Biochemist: The target is a clostridial acyl carrier protein, and the site is crowded with carboxylates around a few hydrophobic side chains. How does an antibody grip a surface whose charges cost so much to strip of water? Here are the sequences.

Target: MVLEKVKAILSEQFDVEEDSITPDTNLSEDLEADSLDVVDLLMSIEDEFEIEVPDEEIENIKTVDQLVKYIEANMK

Starting antibody Fv: VH: QVQLVQSGAEVKKPGSSVKVSCKASGYTLARYSMHWVRQAPGQGLEWIGYIRLRRGQLEYNQKFKDKATITADESTNTAYMELSSLRSEDTAVYYCARFYISGSYWGQGTLVTVSS VL: DIQMTQSPSTLSASVGDRVTITCSASSSVHRLHWYQQKPGKAPKLLIYTNSNLKSGVPARFSGSGSGTEFTLTISSLQPDDFATYYCHQDLRYTYTFGQGTKVEVK

Structure prediction before any mutation:
């Protein structure tokens, strides 16, 4: 499942419980992600799902649900 | 509650060095970037650089590459910035800061005065 | 490195005026933030990521722009708004402030 893999990546990166992460979780407002966290997250996502995420697309991704939908649209 | 508490003001002579500390509480410093920013009297904000300890990341503004050395100690949750070969133009308030996309946390600032 | 140039450097204004401050980047940035700073205090975030108003900041502040050109607007200047304003970018591994714009009493 894409959602479950994303939750695992976020839990490891931000040192939060997987169960506290929901589709509505905001990467900056809830997890306090900075620009460097975004770079790390992109690298983990690109490696896990074998996709590329252009820098301009990441600015449109604010929530876990938006990230999951982007991944699902770009896999395979 | 995130807090950044810096060491006290310093008065130094030209040619000496100074090490400013920034103790973080309310989060694990090593997981996030810690930035240093200076402000000379009556001047603007200048970004010096950052350290992100657990990712092994350390970056400097080119202007400060030969002036500042940024380190951190995970066991004390404290970041440091050492300024070498001090000159009068290094007189400034030095801030530690943690930035995130929708916010920031700042230390109270440390005044470093360099006078002959 | 990305240079951030603010205009004007100093702006004299009266309470009630519409104030506009611009920030130009030497190359395209994705996120531009606006800070307010008063003497003896650390900067305070007003606008993040071009146009998002930080919680607790009065609605008279607004931000706009993208790419290389950005604007901070104060729709009706209040006494509390006399301060210095900085733009700030955080593209990946680089962080840069503009030189600042001082808004002072006319």
């Amino acid at each position: 499942m894409v959602l479950e893999k994303v939750k695992a990546i976020l839990s490891e990166q931000f040192d939060v419980e997987e169960d506290s992460i929901t589709p509505d979780t905001n990467l900056s407002e809830d997890l306090e992600a900075d620009s460097l966290d975004v770079v790390d997250l992109l690298m983990s996502i690109e490696d896990e799902f074998e996709i590329e995420v252009p820098d301009e697309e990441i600015e449109n991704i604010k929530t876990v649900d938006q990230l999951v939908k982007y991944i699902e649209a770009n896999m395979k | 509650q995130v807090q950044l508490v810096q060491s006290g003001a310093e008065v130094k002579k030209p040619g000496s060095s100074v090490k400013v500390s920034c103790k973080a509480s309310g989060y694990t410093l090593a997981r996030y970037s810690m930035h240093w920013v200076r402000q000379a009297p009556g001047q603007g904000l200048e970004w010096i650089g950052y350290i992100r300890l657990r990712r092994g990341q350390l970056e400097y503004n080119q202007k400060f590459k030969d002036k500042a050395t940024i380190t951190a100690d995970e066991s004390t949750n404290t970041a440091y910035m050492e300024l070498s070969s001090l000159r009068s133009e290094d007189t400034a308030v030095y801030y530690c800061a943690r930035f995130y996309i929708s916010g920031s946390y700042w230390g109270q600032g440390t005044l470093v005065t360099v006078s002959s | 490195d990305i240079q951030m140039t603010q205009s004007p450097s100093t702006l004299s204004a009266s309470v009630g005026d519409r104030v506009t401050i611009t920030c130009s980047a030497s190359s395209s940035v994705h996120r531009l933030h606006w800070y307010q700073q008063k003497p003896g205090k650390a900067p305070k975030l007003l606008i993040y990521t071009n146009s998002n108003l930080k919680s607790g900041v009065p609605a008279r502040f607004s931000g706009s722009g993208s790419g290389t050109e950005f604007t901070l607007t104060i729709s009706s200047l209040q006494p509390d708004d006399f301060a210095t304003y900085y733009c700030h970018q955080d593209l990946r591994y680089t962080y840069t402030f503009g030189q600042g714009t001082k808004v002072e009493v006319k």

Structural biologist: The structures and binding outcomes here are all computational predictions, not measured results. Numbering runs sequentially along each chain, without an antibody scheme. Antibody residues are marked heavy-chain or light-chain, and the rest are the target's.

Biochemist: Take heavy-chain F99L with light-chain D90E. What do the old residues touch?

Structural biologist: Heavy-chain Phe99 grazes Asp34, and light-chain Asp90 hydrogen-bonds to Ser35 through the backbone. The candidate ranks level with the start, which remains the incumbent. The glutamate also bonds to Ser35, but light-chain Arg31 loses its salt bridge to Glu59, so gains and losses may cancel.

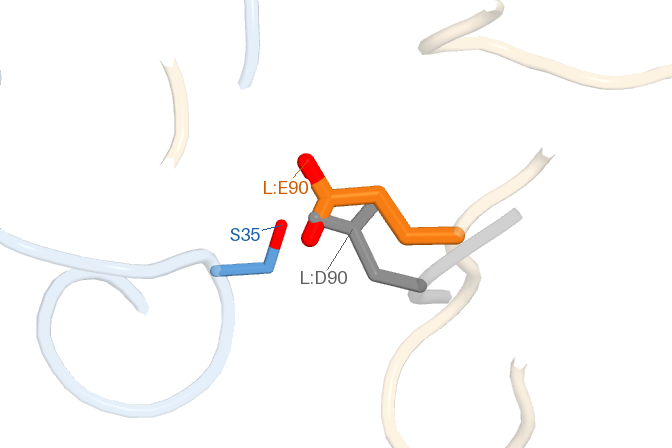
Light-chain D90E beside Ser35, with the old side chain gray, the new one orange and target residues blue. Only one of the repeated predictions is pictured each time, with dashes for its possible hydrogen bonds; the text counts only contacts that most of the models share.

Biochemist: And heavy-chain F99L with light-chain H30I?

Structural biologist: That CDR-L1 histidine lies against Asp55, Glu56 and Glu59. The pair is predicted to stabilize the complex and becomes the incumbent. The isoleucine contacts only Glu59, while the leucine still skims Asp34. These contacts don't explain the gain, and neither swap is isolated.

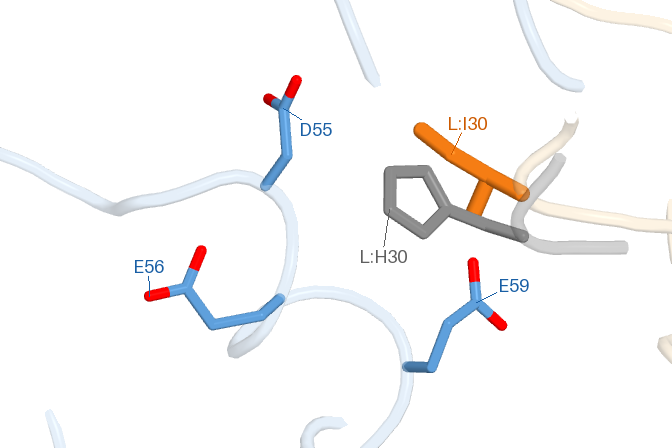
Light-chain H30I with Asp55, Glu56 and Glu59.

Biochemist: What about heavy-chain R52F/Y100D?

Structural biologist: Heavy-chain Arg52 rests on Leu36 and forms salt bridges with Asp37 and Asp40; heavy-chain Tyr100 lies over Glu32 and Asp34, hydrogen-bonding to the former. The modelled interaction gets much weaker. Phenylalanine keeps Leu36 but cannot pair with the acids, a likely cost. The aspartate makes little contact, and CDR-H3 loses hydrogen bonds to Ser28 and Glu32.

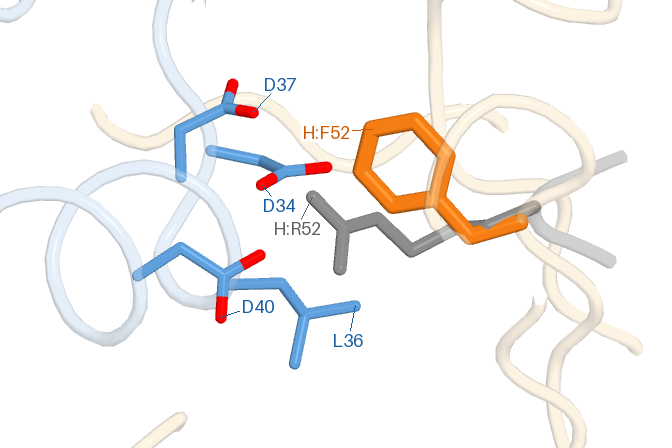
Heavy-chain R52F with Asp34, Leu36, Asp37 and Asp40.

Biochemist: Heavy-chain Tyr105 hydrogen-bonds to Glu32, and light-chain Tyr95 to Ser35. What if they become Y105F and Y95W?

Structural biologist: The calculation strongly disfavors that and finds no reliable binding geometry. Both hydroxyls disappear and tryptophan adds bulk, but I can't separate those effects.

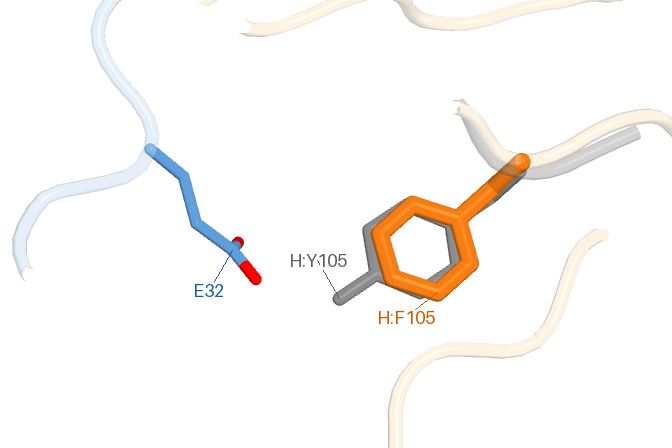
Heavy-chain Y105F near Glu32, overlaid on the incumbent's pose.

Biochemist: How does heavy-chain R31F/S33Y fare in CDR-H1?

Structural biologist: Heavy-chain Arg31 touches Asp15 and bonds to the backbone of Glu12 and Gln13, while heavy-chain Ser33 hydrogen-bonds to Asp34. The candidate scores far below the incumbent, with an uncertain pose. Aromatic rings may be too bulky for these polar contacts.

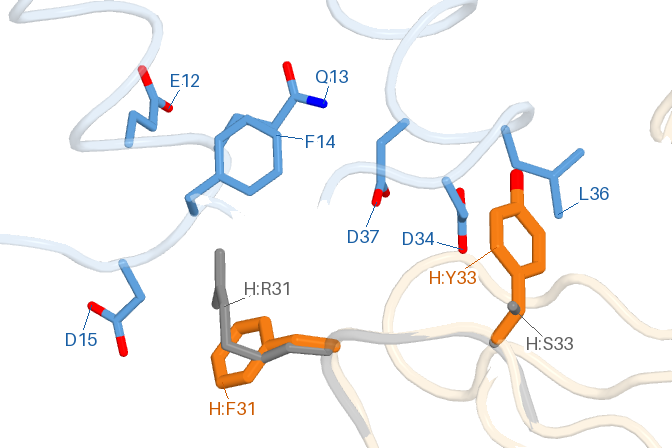
Heavy-chain R31F/S33Y near Gln13, Asp15 and Asp34, overlaid on the incumbent's pose.

Biochemist: Suppose heavy-chain L99D joins light-chain D90N, at the positions beside Asp34 and Ser35.

Structural biologist: That is predicted to destabilize the complex severely. The asparagine only brushes Ser35, without the backbone hydrogen bond. The new aspartate hardly meets the target, though a charge there might disturb CDR-H3.

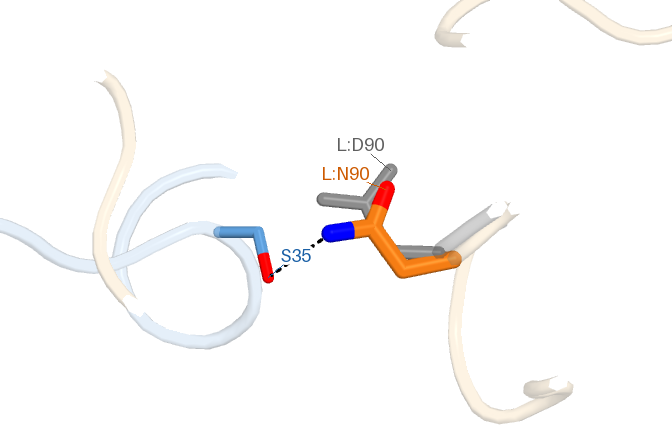
Light-chain D90N beside Ser35, with the incumbent overlaid on the new pose.

Biochemist: Then heavy-chain S33A with light-chain R31K?

Structural biologist: The serine bonds to Asp34; the arginine lies against Ser35 and pairs with Glu59. This ranks much worse, and its placement is unreliable. Lysine preserves the charge, so the missing serine hydroxyl or the arginine's shape may matter.

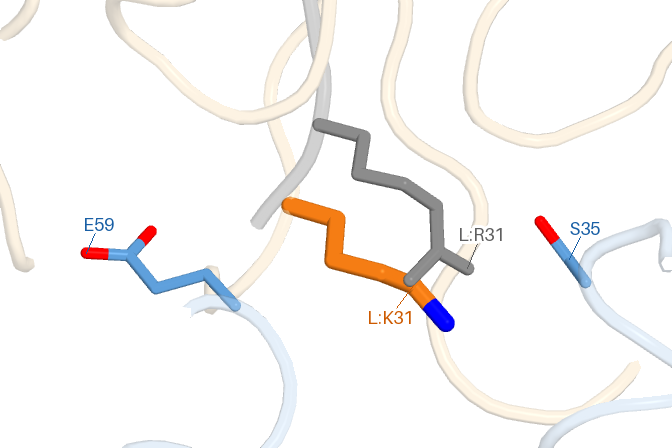
Light-chain R31K with Ser35 and Glu59.

Biochemist: What does heavy-chain R31N/S33N do to the contacts around Asp15 and Asp34?

Structural biologist: It is heavily disfavored, with no trustworthy pose to inspect. Amides fare as poorly here as rings did, so bulk alone is an unlikely explanation. The arginine's reach and charge, or the serine's small hydroxyl, may be needed.

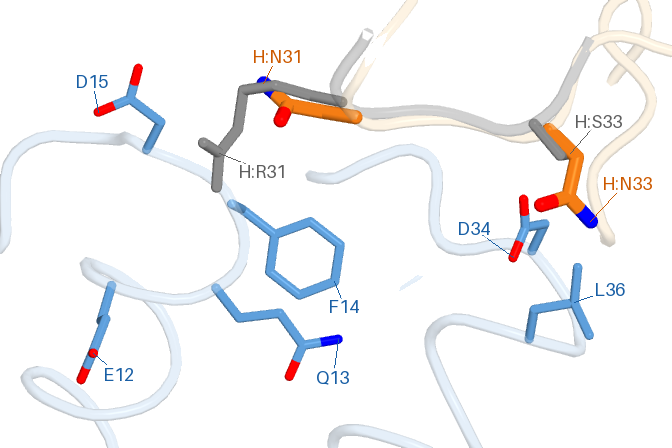
Heavy-chain R31N/S33N near Gln13, Asp15 and Asp34, overlaid on the incumbent's pose.

Biochemist: And heavy-chain I101E/S102A in CDR-H3?

Structural biologist: The isoleucine nestles against Ser28, Ala33 and Asp34, with a backbone-to-backbone bond to Ala33. The serine hydrogen-bonds to Ser28. Predicted binding weakens sharply. Glutamate keeps the backbone bond but sits near Glu59, which loses its salt bridge to light-chain Arg31. Alanine touches Ser28 and Glu29 without hydrogen bonding. Repulsion and lost bonds probably both contribute.

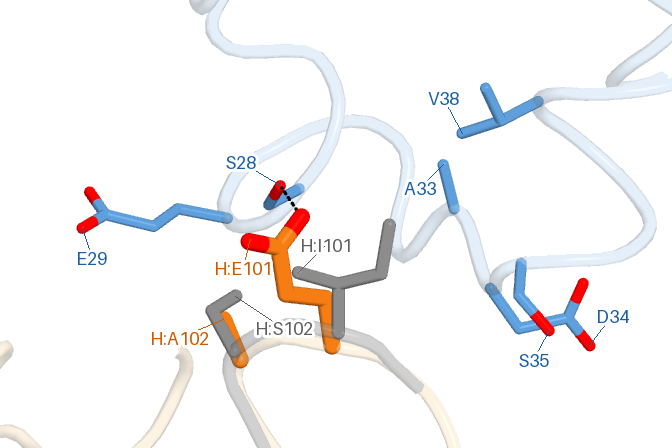
Heavy-chain I101E/S102A with Ser28, Glu29, Ala33 and Asp34.

Biochemist: Heavy-chain Arg98 forms a salt bridge with Glu32, which heavy-chain Tyr100 also contacts. What happens with R98L/Y100E?

Structural biologist: It scores well below the incumbent. Leucine makes no lasting target contact, and the new glutamate presses against Glu32. Removing that acid's positive partner while adding a negative neighbor is probably expensive.

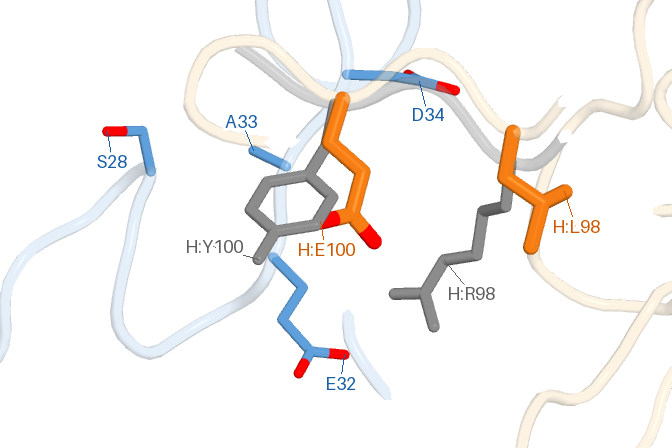
Heavy-chain R98L/Y100E with Glu32, Ala33 and Asp34.

Biochemist: How about heavy-chain Y100D with light-chain Y95F, changing tyrosines that bond to Glu32 and Ser35?

Structural biologist: The calculation favors this candidate, making it the incumbent. The phenylalanine meets Leu36, light-chain Ile30 reaches Ile58, and light-chain Tyr93 reaches Val39. Heavy-chain Tyr32 now bonds to Glu32 as heavy-chain Tyr105 lets go. Better hydrophobic contact may outweigh the new aspartate's closeness to Glu32. Since Y100D fits into a favored design, suspicion for the earlier drop shifts toward heavy-chain R52F.

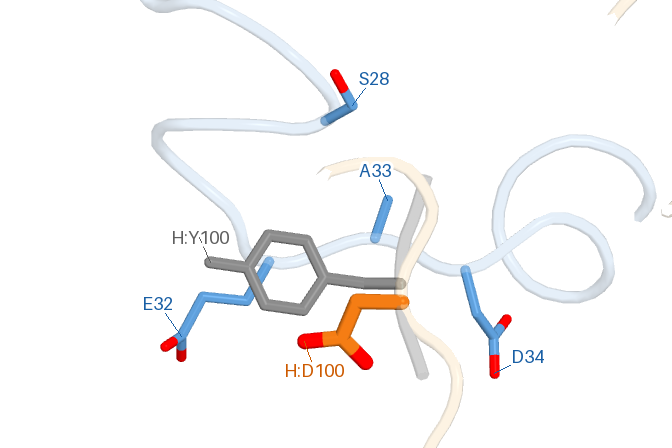
Heavy-chain Y100D with Ser28, Glu32, Ala33 and Asp34.

Biochemist: What about light-chain R92Y/Y93L in CDR-L3?

Structural biologist: The arginine lies on Val39 and pairs with Asp55; the tyrosine covers Leu36 and Val39. The modelled interaction becomes far weaker. The new tyrosine hydrogen-bonds to Asp55, the leucine scarcely reaches Leu36, and heavy-chain Arg52 switches from Asp40 to Asp34. Losing both charge pairing and hydrophobic cover is a plausible cause.

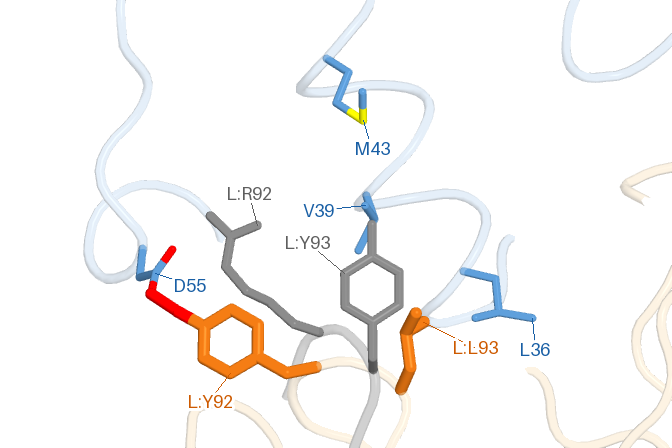
Light-chain R92Y/Y93L with Leu36, Val39 and Asp55.

Biochemist: And heavy-chain I101Y with light-chain I30V?

Structural biologist: The heavy-chain isoleucine now fits against Ser28 and Ala33 through Ser35; the light-chain one touches Asp55 and Ile58. The pair ranks far worse, without a dependable pose. Tyrosine may crowd its spot, or valine may fall short.

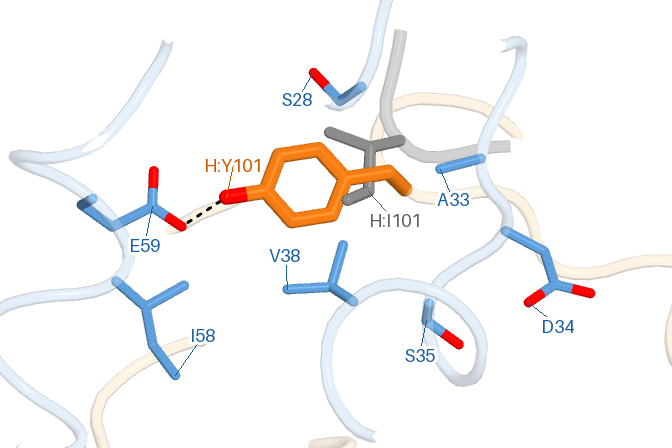
Heavy-chain I101Y with Ser28, Ala33, Asp34 and Ser35.

Biochemist: Heavy-chain Tyr50 leans on Leu36, and light-chain Asp90 holds Ser35. What if they become Y50I and D90G?

Structural biologist: A large destabilization is predicted, and the geometry is unresolved. Isoleucine lacks the ring's broad face, and glycine could loosen CDR-L3.

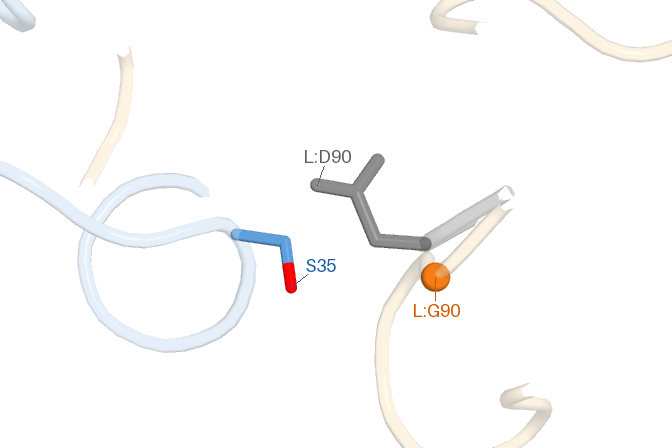
Light-chain D90G near Ser35, overlaid on the incumbent's pose.

Biochemist: Consider heavy-chain R55L/I101S. The arginine pairs with Asp40, and the isoleucine sits by Ala33.

Structural biologist: This is strongly disfavored, and the model cannot place it with confidence. It removes a charge partner and a well-fitted nonpolar side chain together, and either could account for the drop.

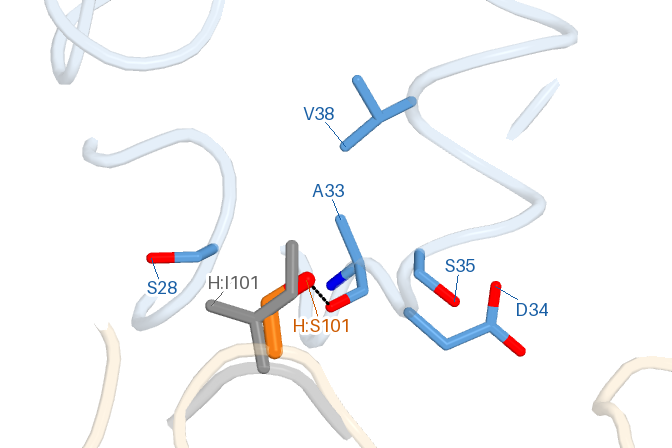
Heavy-chain I101S with Ser28, Ala33, Asp34 and Ser35.

Biochemist: And heavy-chain R52Y with light-chain D90M, replacing the partner of Asp37 and Asp40 and the contact to Ser35?

Structural biologist: That scores far below the incumbent, again with a doubtful pose. Both aromatic replacements of heavy-chain Arg52 fare badly, consistent with a need for positive charge, though each has a companion swap.

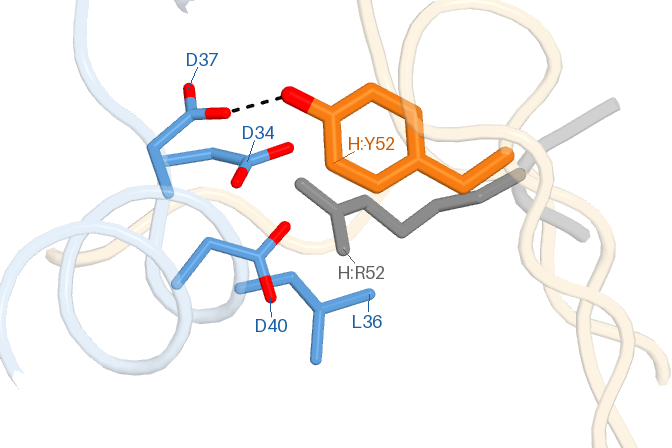
Heavy-chain R52Y with Asp34, Leu36, Asp37 and Asp40.

Biochemist: What about heavy-chain Y32K with light-chain R92K?

Structural biologist: The tyrosine hydrogen-bonds to Glu32, and the arginine contacts Val39 and Asp55. The modelled interaction gets stronger, so this becomes the incumbent. Heavy-chain Lys32 bonds to the Glu32 backbone and forms a salt bridge with Asp37, while light-chain Lys92 keeps the arginine's contacts. Heavy-chain Arg31 also pairs with Asp15. The added charge pairing probably helps, though the swaps aren't separated.

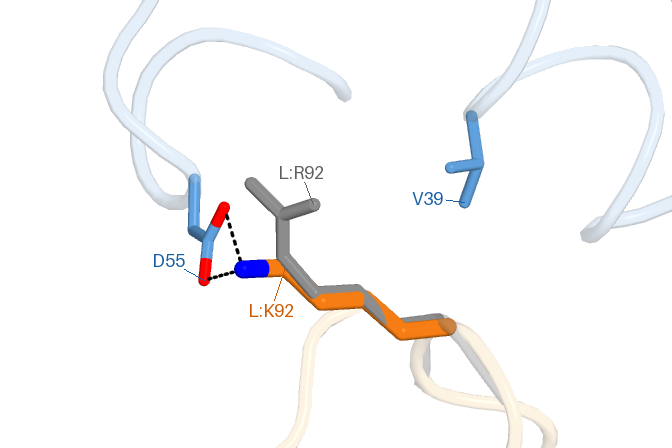
Light-chain R92K with Val39 and Asp55.

Biochemist: And heavy-chain D100G with light-chain K92R?

Structural biologist: The aspartate sits near the like-charged Glu32 and Asp34, and the lysine contacts Val39 and Asp55. The candidate ranks worse, so the incumbent stays. Glycine removes the apparent repulsion, and arginine keeps the lysine's contacts while adding a backbone bond to Ser35. The contacts don't explain the loss; glycine might make CDR-H3 too flexible.

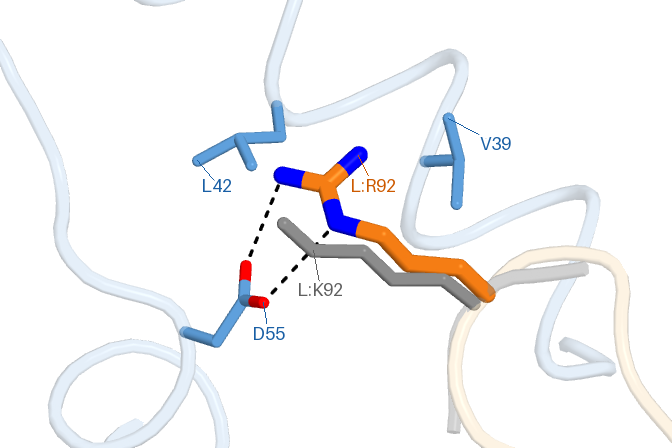
Light-chain K92R with Val39, Leu42 and Asp55.

Biochemist: Which design comes out best overall?

Structural biologist: The one carrying heavy-chain Y32K/F99L/Y100D and light-chain H30I/R92K/Y95F. It ranks far better than the start, and its predicted interface is confident.

Its sequence: VH: QVQLVQSGAEVKKPGSSVKVSCKASGYTLARKSMHWVRQAPGQGLEWIGYIRLRRGQLEYNQKFKDKATITADESTNTAYMELSSLRSEDTAVYYCARLDISGSYWGQGTLVTVSS VL: DIQMTQSPSTLSASVGDRVTITCSASSSVIRLHWYQQKPGKAPKLLIYTNSNLKSGVPARFSGSGSGTEFTLTISSLQPDDFATYYCHQDLKYTFTFGQGTKVEVK

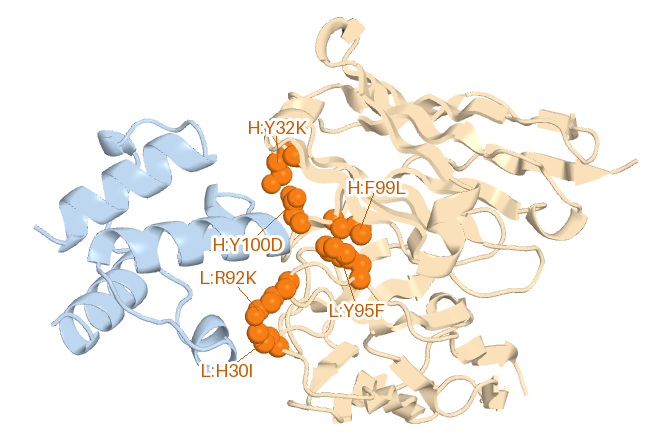
The final complex, with the target pale blue, the antibody pale orange and side chains that differ from the start as orange spheres.

Biochemist: So what does this target want from a binder?

Structural biologist: The predictions favor positive side chains placed to meet its acids: heavy-chain Arg31 at Asp15, Lys32 and Arg52 at Asp37, Arg52 and Arg55 at Asp40, and Arg98 at Glu32, plus light-chain Arg31 at Glu59 and Lys92 at Asp55.

They also favor aromatic cover for Leu36 from heavy-chain Tyr50 and light-chain Tyr93 and Phe95, with heavy-chain Ile101 against Ala33 and light-chain Ile30 by Ile58. Small polar residues complete the fit: heavy-chain Ser33 at Asp34, heavy-chain Ser102 at Ser28, and light-chain Asp90 at Ser35.

They disfavor candidates that neutralize those positive partners, replace heavy-chain Ile101 or Ser33, or thin the cover over Leu36. Added acids usually fare poorly, but heavy-chain Asp100 shows that charge alone doesn't decide. Because the swaps come in pairs, each single-position preference remains an inference.